A minibinder for a DUF1798 family protein

The binder covers a surface of helices and loops on its target, a DUF1798 family protein from Bacillaceae. Phenylalanine, isoleucine and valine side chains form a hydrophobic patch there, with acidic and basic residues around it.

Target sequence: MITKIVELTRELLDYNCLFLEYFQEVRSSGVKHEFHQKIKPFVDSVDAVVQDWEIVMKRWLLENQSKYIHVRQVDTTVDHIEKLAIQCFFPETSKSKFLNSQKTVEFFLKEVLNECHHMKKDAT

The starting binder has 66 residues and two helices: DDTDDFYTDVFLLMFRFYKFLEKQREKLLEEEGEEEEEEVLELYEEIIKEFEEIFEEFLRKVAEEQ

Structure prediction before any mutation:
Amino acid sequence: MITKIVELTRELLDYNCLFLEYFQEVRSSGVKHEFHQKIKPFVDSVDAVVQDWEIVMKRWLLENQSKYIHVRQVDTTVDHIEKLAIQCFFPETSKSKFLNSQKTVEFFLKEVLNECHHMKKDAT
Amino acid sequence: DDTDDFYTDVFLLMFRFYKFLEKQREKLLEEEGEEEEEEVLELYEEIIKEFEEIFEEFLRKVAEEQ
């Protein structure tokens, strides 16, 4: 279970970096991405990972009490990721709202990894 | 700007419905390939294509507003 959480969380961290990269590209260079060639396959890939991550995270939190990670944070993070995956292609997206949301996701995903690391260390 | 959130929220809602339609199409393909289902499948294919055209037009208009 923890191994799967770590794997999926790292995949989402990689996607979260791509959200920022695409957002910066669209705003600075005016790059246009095609729906079928880029946007749809990208969003589909993110959706698949975040849905699996949500299921595993909620199961893990039901079985394990964590003082630092709560199911409400999982729900909020899923909502952020789903919006960011689309918003990053729209230059009209509010820069401050996008960056705040992207940083919030980054921070929480890193906290999940830290919690998994500490629990794995304690179990040995 | 406030209008940014409106556009992306509308796109997100439409994209979620589009994904629902794709899911229904997959169900039809898995269950049976009978002739009666071909008309329903063709309807789903047509609606899905209309949404894809709407997404492309929407993206084109957003890019022009830069």

Binder residues F11, L12, F15, F55 and L59 lie against the patch, which is made of target F35, I39, V43, I86 and F90. Nearby, binder R16, K19 and E22 form salt bridges with target E82, D44 and K40, respectively.

Every structure here, and every verdict on whether a swap helps, hurts or preserves binding, is computed rather than measured. Each candidate is made from the best design so far and compared with it.

1. With D1P and E52R in place, the binder is predicted to engage the target less well than the starting design does. Binder D1 only grazes target S94, whereas E52 rests against target F35 and H36 and hydrogen-bonds to the histidine. Arginine reverses the charge and cannot accept that bond, a possible cause. However, the candidate cannot be placed reliably on the target, and both swaps are dropped.

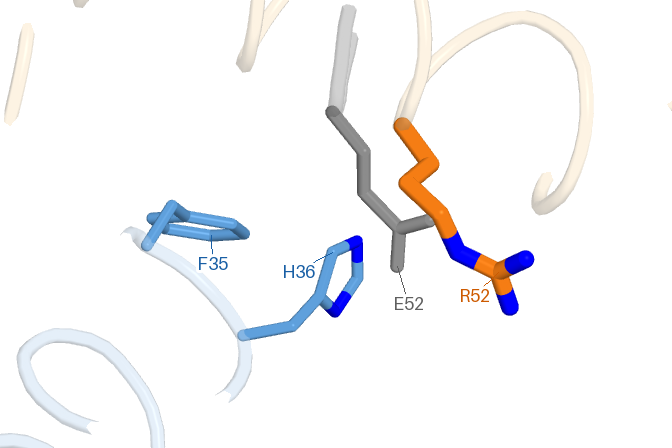
E52R beside target F35 and H36, with the old side chain in gray, the new one in orange and target residues in blue. Throughout, dashed lines are the polar contacts of just the one model drawn; the text follows the consensus of the predictions, so the two can differ.

2. For E52D with E56I, predicted affinity declines from the starting design. Both original glutamates hydrogen-bond to target H36. Aspartate keeps the charge with less reach, and the isoleucine side chain cannot hydrogen-bond at all, so the pair may leave the histidine short of partners. No dependable model of the new complex exists to check this, and neither swap is kept.

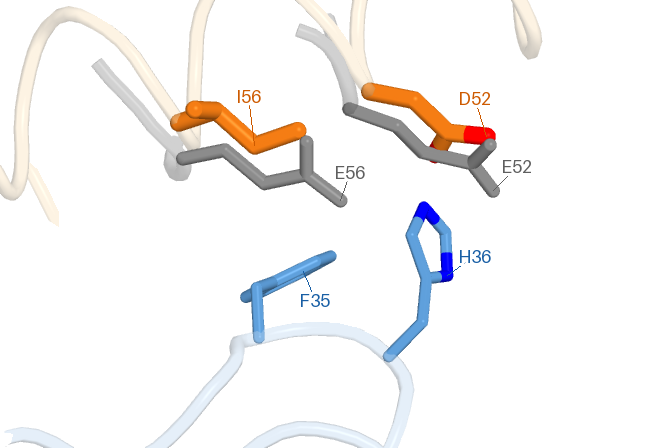
E52D and E56I with target F35 and H36.

3. The E52K candidate receives a computed verdict of detrimental and is set aside. Its position on the target is uncertain, but a lone swap ties the loss to binder position 52. Lysine, like the arginine in candidate 1, replaces a hydrogen-bond acceptor with a positive charge, which seems to suit the surroundings of target H36 poorly.

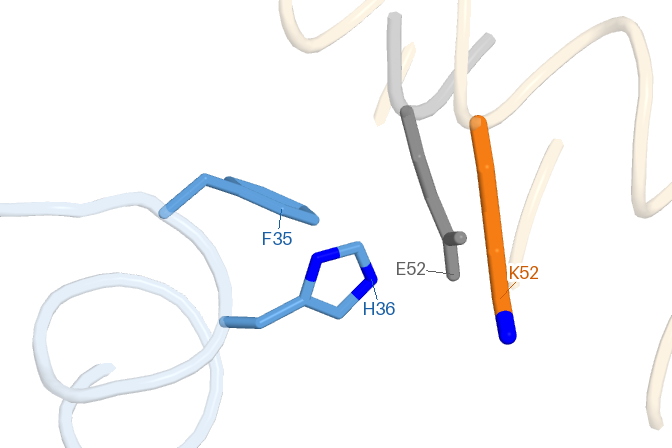
E52K with target F35 and H36.

4. The short version for D1N with F11Y is that worse binding is expected. Binder F11 sits against target I86 and F90, where tyrosine could bury a hydroxyl without a partner. That remains a guess, since the new contacts are unresolved and binder D1 changes too. The starting design stays.

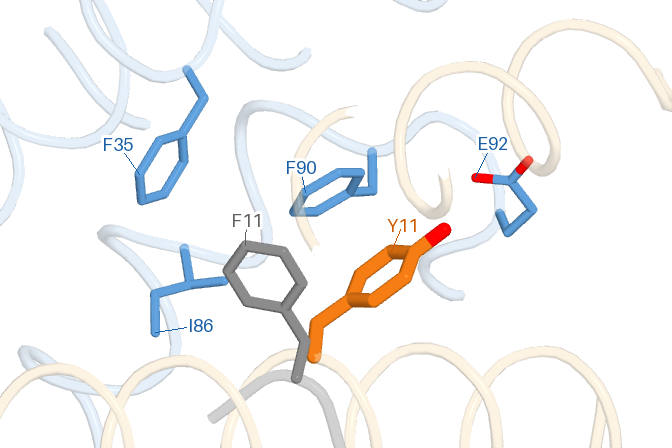
F11Y among target F35, I86, F90 and E92.

5. With L12V and E52D in place, the modelled binder engages the target about as well as the starting design, and neither swap is adopted. Both side chains shorten: binder V12 keeps target I86 but loses K83, and binder D52 touches target H36 without the hydrogen bond or the F35 contact. New packing, including binder E56 against target H36, may compensate. This tolerance of aspartate casts suspicion on E56I in candidate 2.

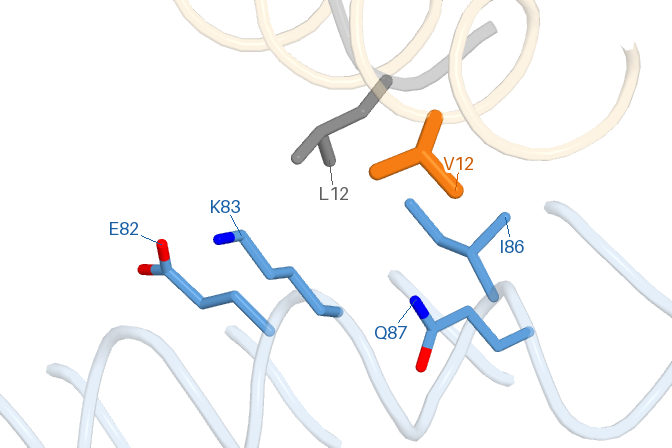
L12V with target E82, K83, I86 and Q87.

6. For F15I with Q66I, computed affinity falls below that of the starting design, so both are discarded. The ring of binder F15 spans target F35, V43 and I86, while the terminal Q66 leans on target P91. A smaller, branched isoleucine may fail to fill the ring's space, although this candidate yields no trustworthy structure and does not separate the two swaps.

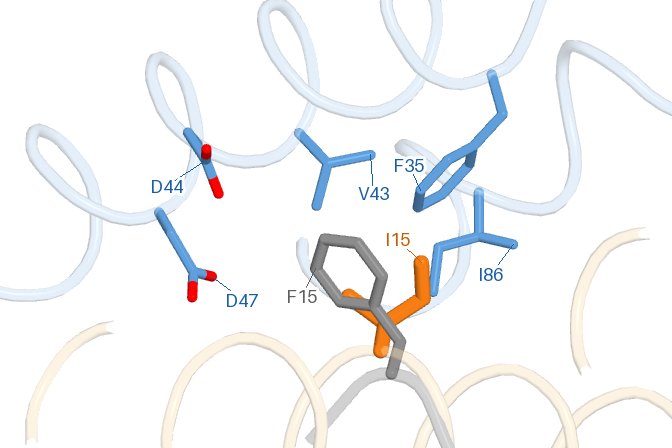
F15I with target F35, V43, D44, D47 and I86.

7. The L59V candidate is judged inconsequential for predicted binding and is not carried forward. Binder L59 touches target F35, I39 and F90, and valine retains the last two, while binder E56 adds packing against target H36. A smaller hydrophobic side chain appears sufficient here.

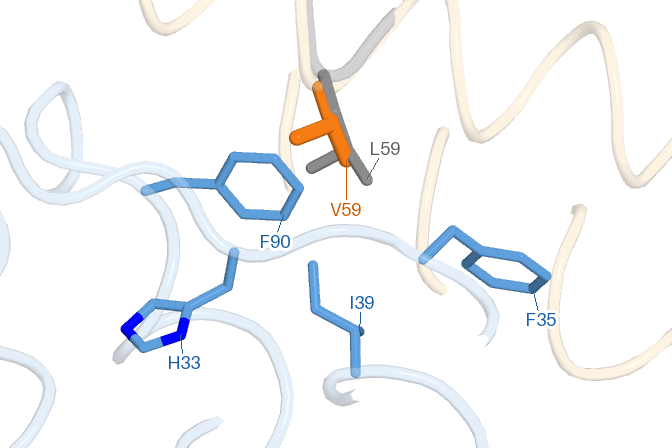
L59V with target H33, F35, I39 and F90.

8. In short, D4P is expected to leave binding unchanged. Binder D4 lies against target E92, bringing two negative charges together, and proline makes no lasting contact. Relief of repulsion may offset the lost packing, or both may matter little. The starting design remains the best so far.

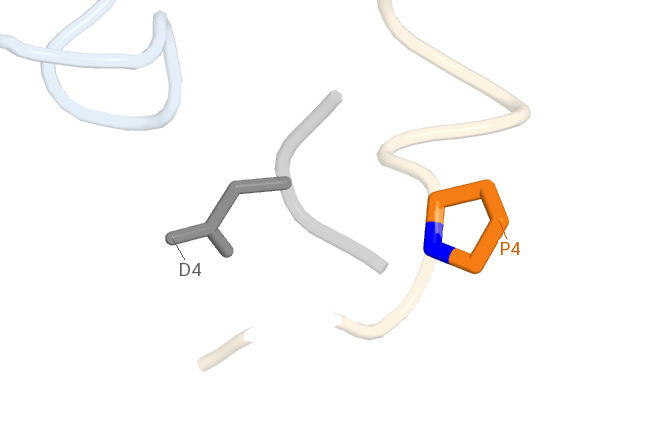
D4P, with the old binder laid onto the new pose and no target residue near enough to draw.

9. With L12V and F55L in place, the binder is predicted to engage the target far better than the starting design. Binder V12 keeps target I86 and gives up K83, while L55 touches target F35 as the phenylalanine did. Farther away, binder D2 gains hydrogen bonds to target S96 and to the backbone of K95 and S96. Binder D4 loses its packing on target E92, and binder D5 its salt bridge to target K97. The smaller side chains may let the binder settle differently. Candidate 5 hints that L12V is not enough, but F55L is not tested alone. Both swaps enter the best design so far.

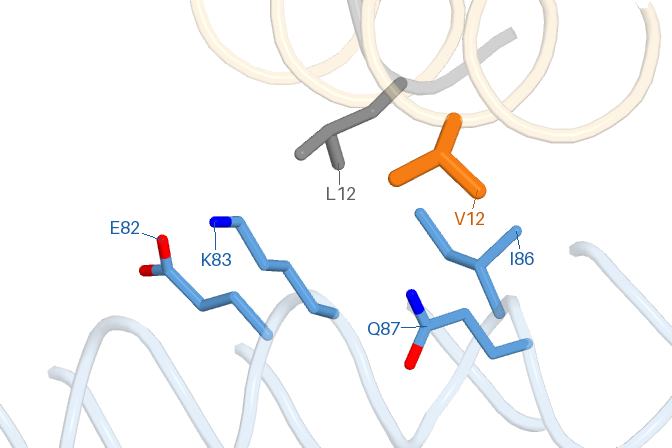
L12V beside target E82, K83, I86 and Q87.

10. For K19W, predicted affinity drops far below the best design so far. Binder K19 lies along target V43 and D47 and forms a salt bridge with D44. Tryptophan keeps that packing, reaches target E82 and hydrogen-bonds to D47, but forfeits the bridge. Binder D4 also loses a salt bridge to target K97. Added bulk apparently cannot replace a positive charge on this acidic stretch, and lysine stays.

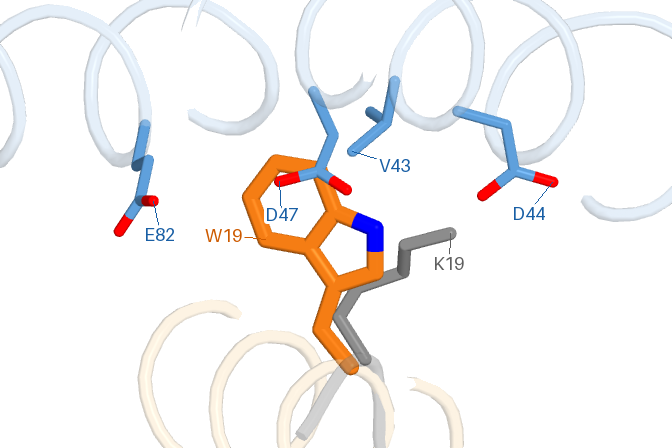
K19W with target V43, D44, D47 and E82.

11. The candidate carrying D2H and E56W gets a computed verdict of strongly detrimental. Binder D2 makes a web of hydrogen bonds with target S94, K95 and S96, whereas histidine holds no stable contact. Binder W56 still lies against target F35 and H36 but lacks the glutamate's hydrogen bond to H36. Either loss of a carboxylate could account for the result, and neither swap is kept.

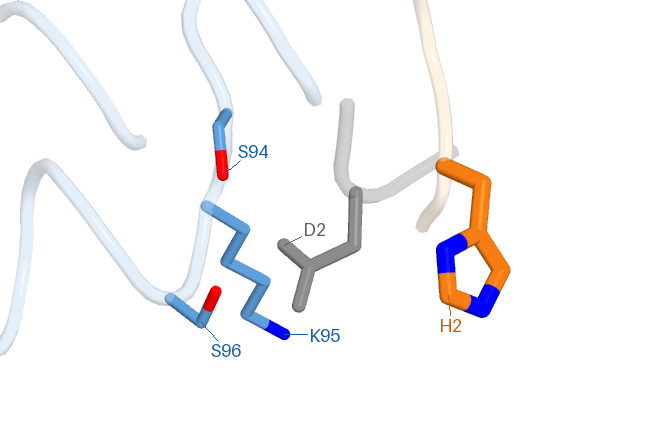
D2H with target S94, K95 and S96.

12. The short version for L59V with A63H is that better binding is expected. Binder V59 keeps target F35 and F90 and adds I39. Like the alanine, binder H63 touches target K32, but it also hydrogen-bonds to K32 through its own backbone and bonds to the backbone of target H33. The histidine is the likelier contributor, since L59V alone was neutral, though in an earlier design. Both are carried forward.

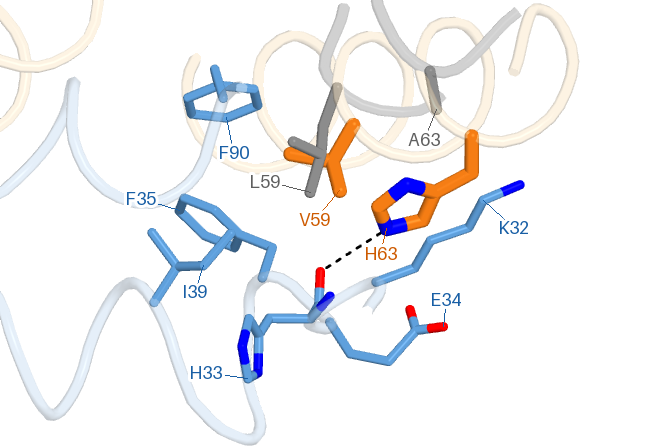
L59V and A63H with target K32, H33, E34, F35, I39 and F90.

13. With K23R in place, the modelled binder engages the target better than the best design so far, and the swap is kept. Arginine preserves the lysine's salt bridge to target D47 and its contact with Q51, while binder R16 gains packing against target E82. The broader guanidinium group may pair more comfortably with aspartate, but such similar contacts do not fully explain the gain.

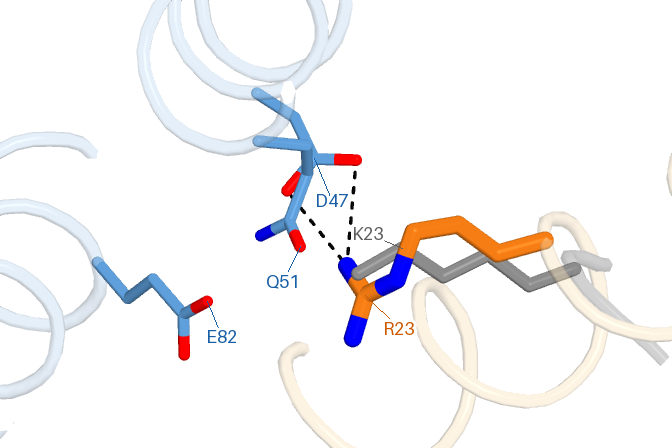
K23R with target D47, Q51 and E82.

14. For T3R with E22Q, predicted affinity declines from the best design so far. Binder T3 only skims the target; arginine reaches target E92 and the P91 backbone, but also nears the positive charge of target R27. Neutral Q22 gives up the binder's salt bridge to target K40, and binder D2 and D4 lose bonds to target S96 and K97. Either change of charge may be responsible, and both are dropped.

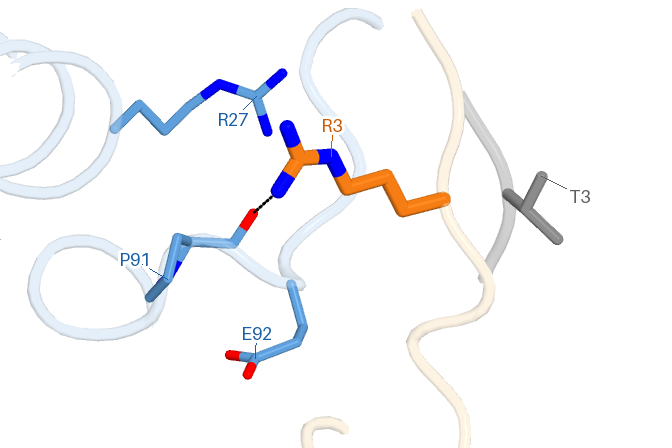
T3R with target R27, P91 and E92.

15. The T8V candidate is computed to be inconsequential and is not adopted. Valine rests against target F90 and E92, which threonine merely brushes in this design. Meanwhile binder D2 loses its bond to the target S96 backbone, and the salt bridge with target K97 passes from binder D4 to D5. Gains and losses plausibly cancel.

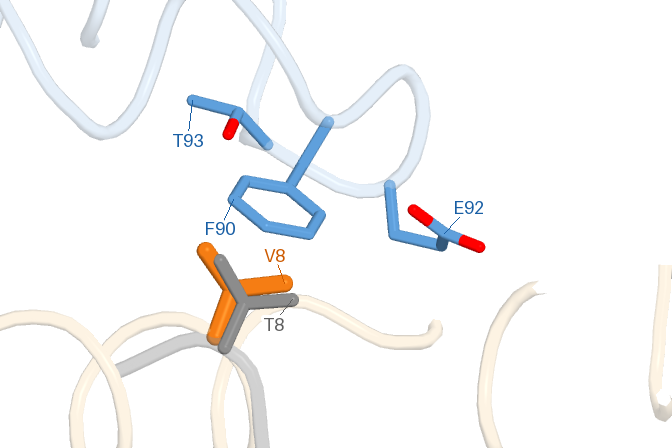
T8V with target F90, E92 and T93.

16. In brief, R16M with E30A is expected to make no difference to binding, and neither is kept. Methionine loses the salt bridges from binder R16 to target D79 and E82, but stays against target K83 without repelling it. Binder R23 picks up a bridge to target E82, which may cushion the loss. Binder position 30 has no persistent target contact before or after.

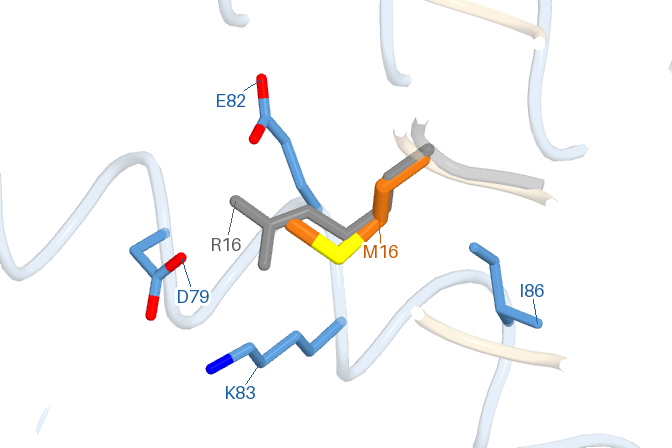
R16M with target D79, E82, K83 and I86.

17. With D5K and E22R in place, predicted engagement is weaker than for the best design so far. Binder E22 pairs with target K40 while lying near D44; arginine reverses this, pairing with D44 and facing the like charge of K40. Binder K5 keeps little of the aspartate's contact with target E92, and binder D2 and D4 lose their bonds to target S96 and K97. The cost could arise in either region, and both swaps are rejected.

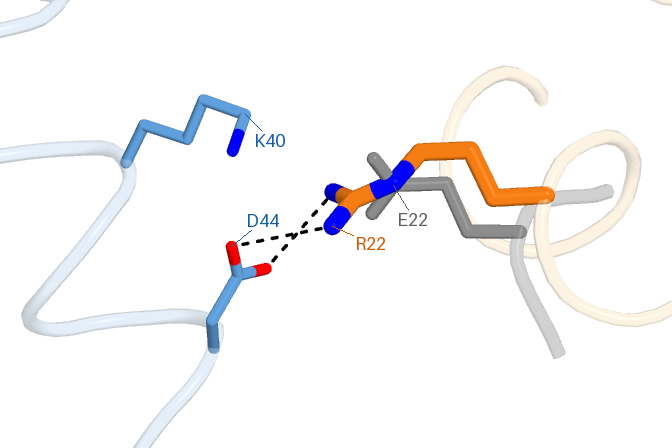
E22R with target K40 and D44.

18. For E22L with Q66R, computed affinity falls steeply from the best design so far. Binder R66 replaces a hydrogen bond to target E92 with a salt bridge and packing, but L22 abandons the bridge to target K40 and finds no stable partner. Binder D2 and D4 again lose their bonds to target S96 and K97. Neither swap is kept. Every replacement of binder E22 accompanies a decline, which suggests that the glutamate matters, although it is never changed alone.

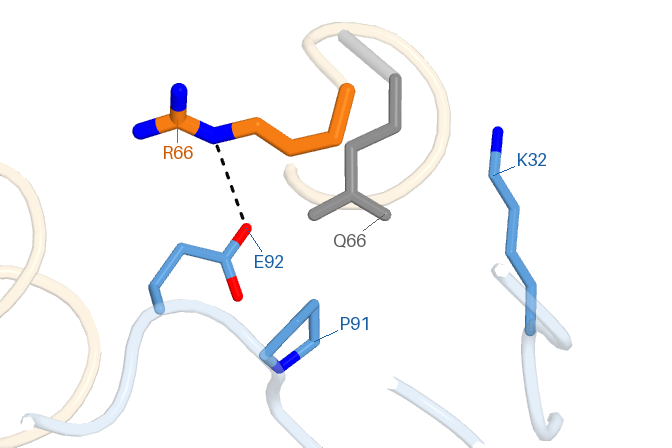
Q66R with target K32, P91 and E92.

The best design overall is candidate 13, which carries L12V, K23R, F55L, L59V and A63H. It is predicted to bind far better than the starting design, and its interface is modelled with confidence.

Final sequence: DDTDDFYTDVFVLMFRFYKFLERQREKLLEEEGEEEEEEVLELYEEIIKEFEEILEEFVRKVHEEQ

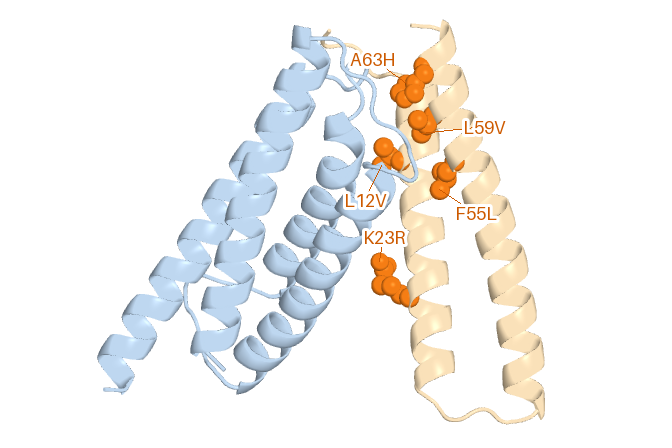
The whole final complex, with the target in pale blue, the binder in pale orange and side chains that differ from the start as orange spheres.

Against this target, the predictions favor a hydrophobic center of mixed sizes. Phenylalanines at binder positions 11 and 15 cover the patch, supported by smaller aliphatic side chains at 12, 55 and 59. Around them, the predictions favor matched charges: lysine at binder position 19 for target D44, arginine at 23 for target D47 and, less certainly, glutamate at 22 for target K40. The target's loops appear to want hydrogen-bond partners, with binder D2 at target S96, binder H63 at target K32 and H33, and acidic side chains at binder positions 52 and 56 beside target H36.

Binder positions 8, 16 and 30 tolerate the swaps tried. The clearest things to avoid are lysine at 52 and tryptophan at 19, each of which lowers predicted binding alone. Paired swaps also argue for caution in altering binder F11 or F15, or in removing the carboxylate of binder D2, E22 or E56.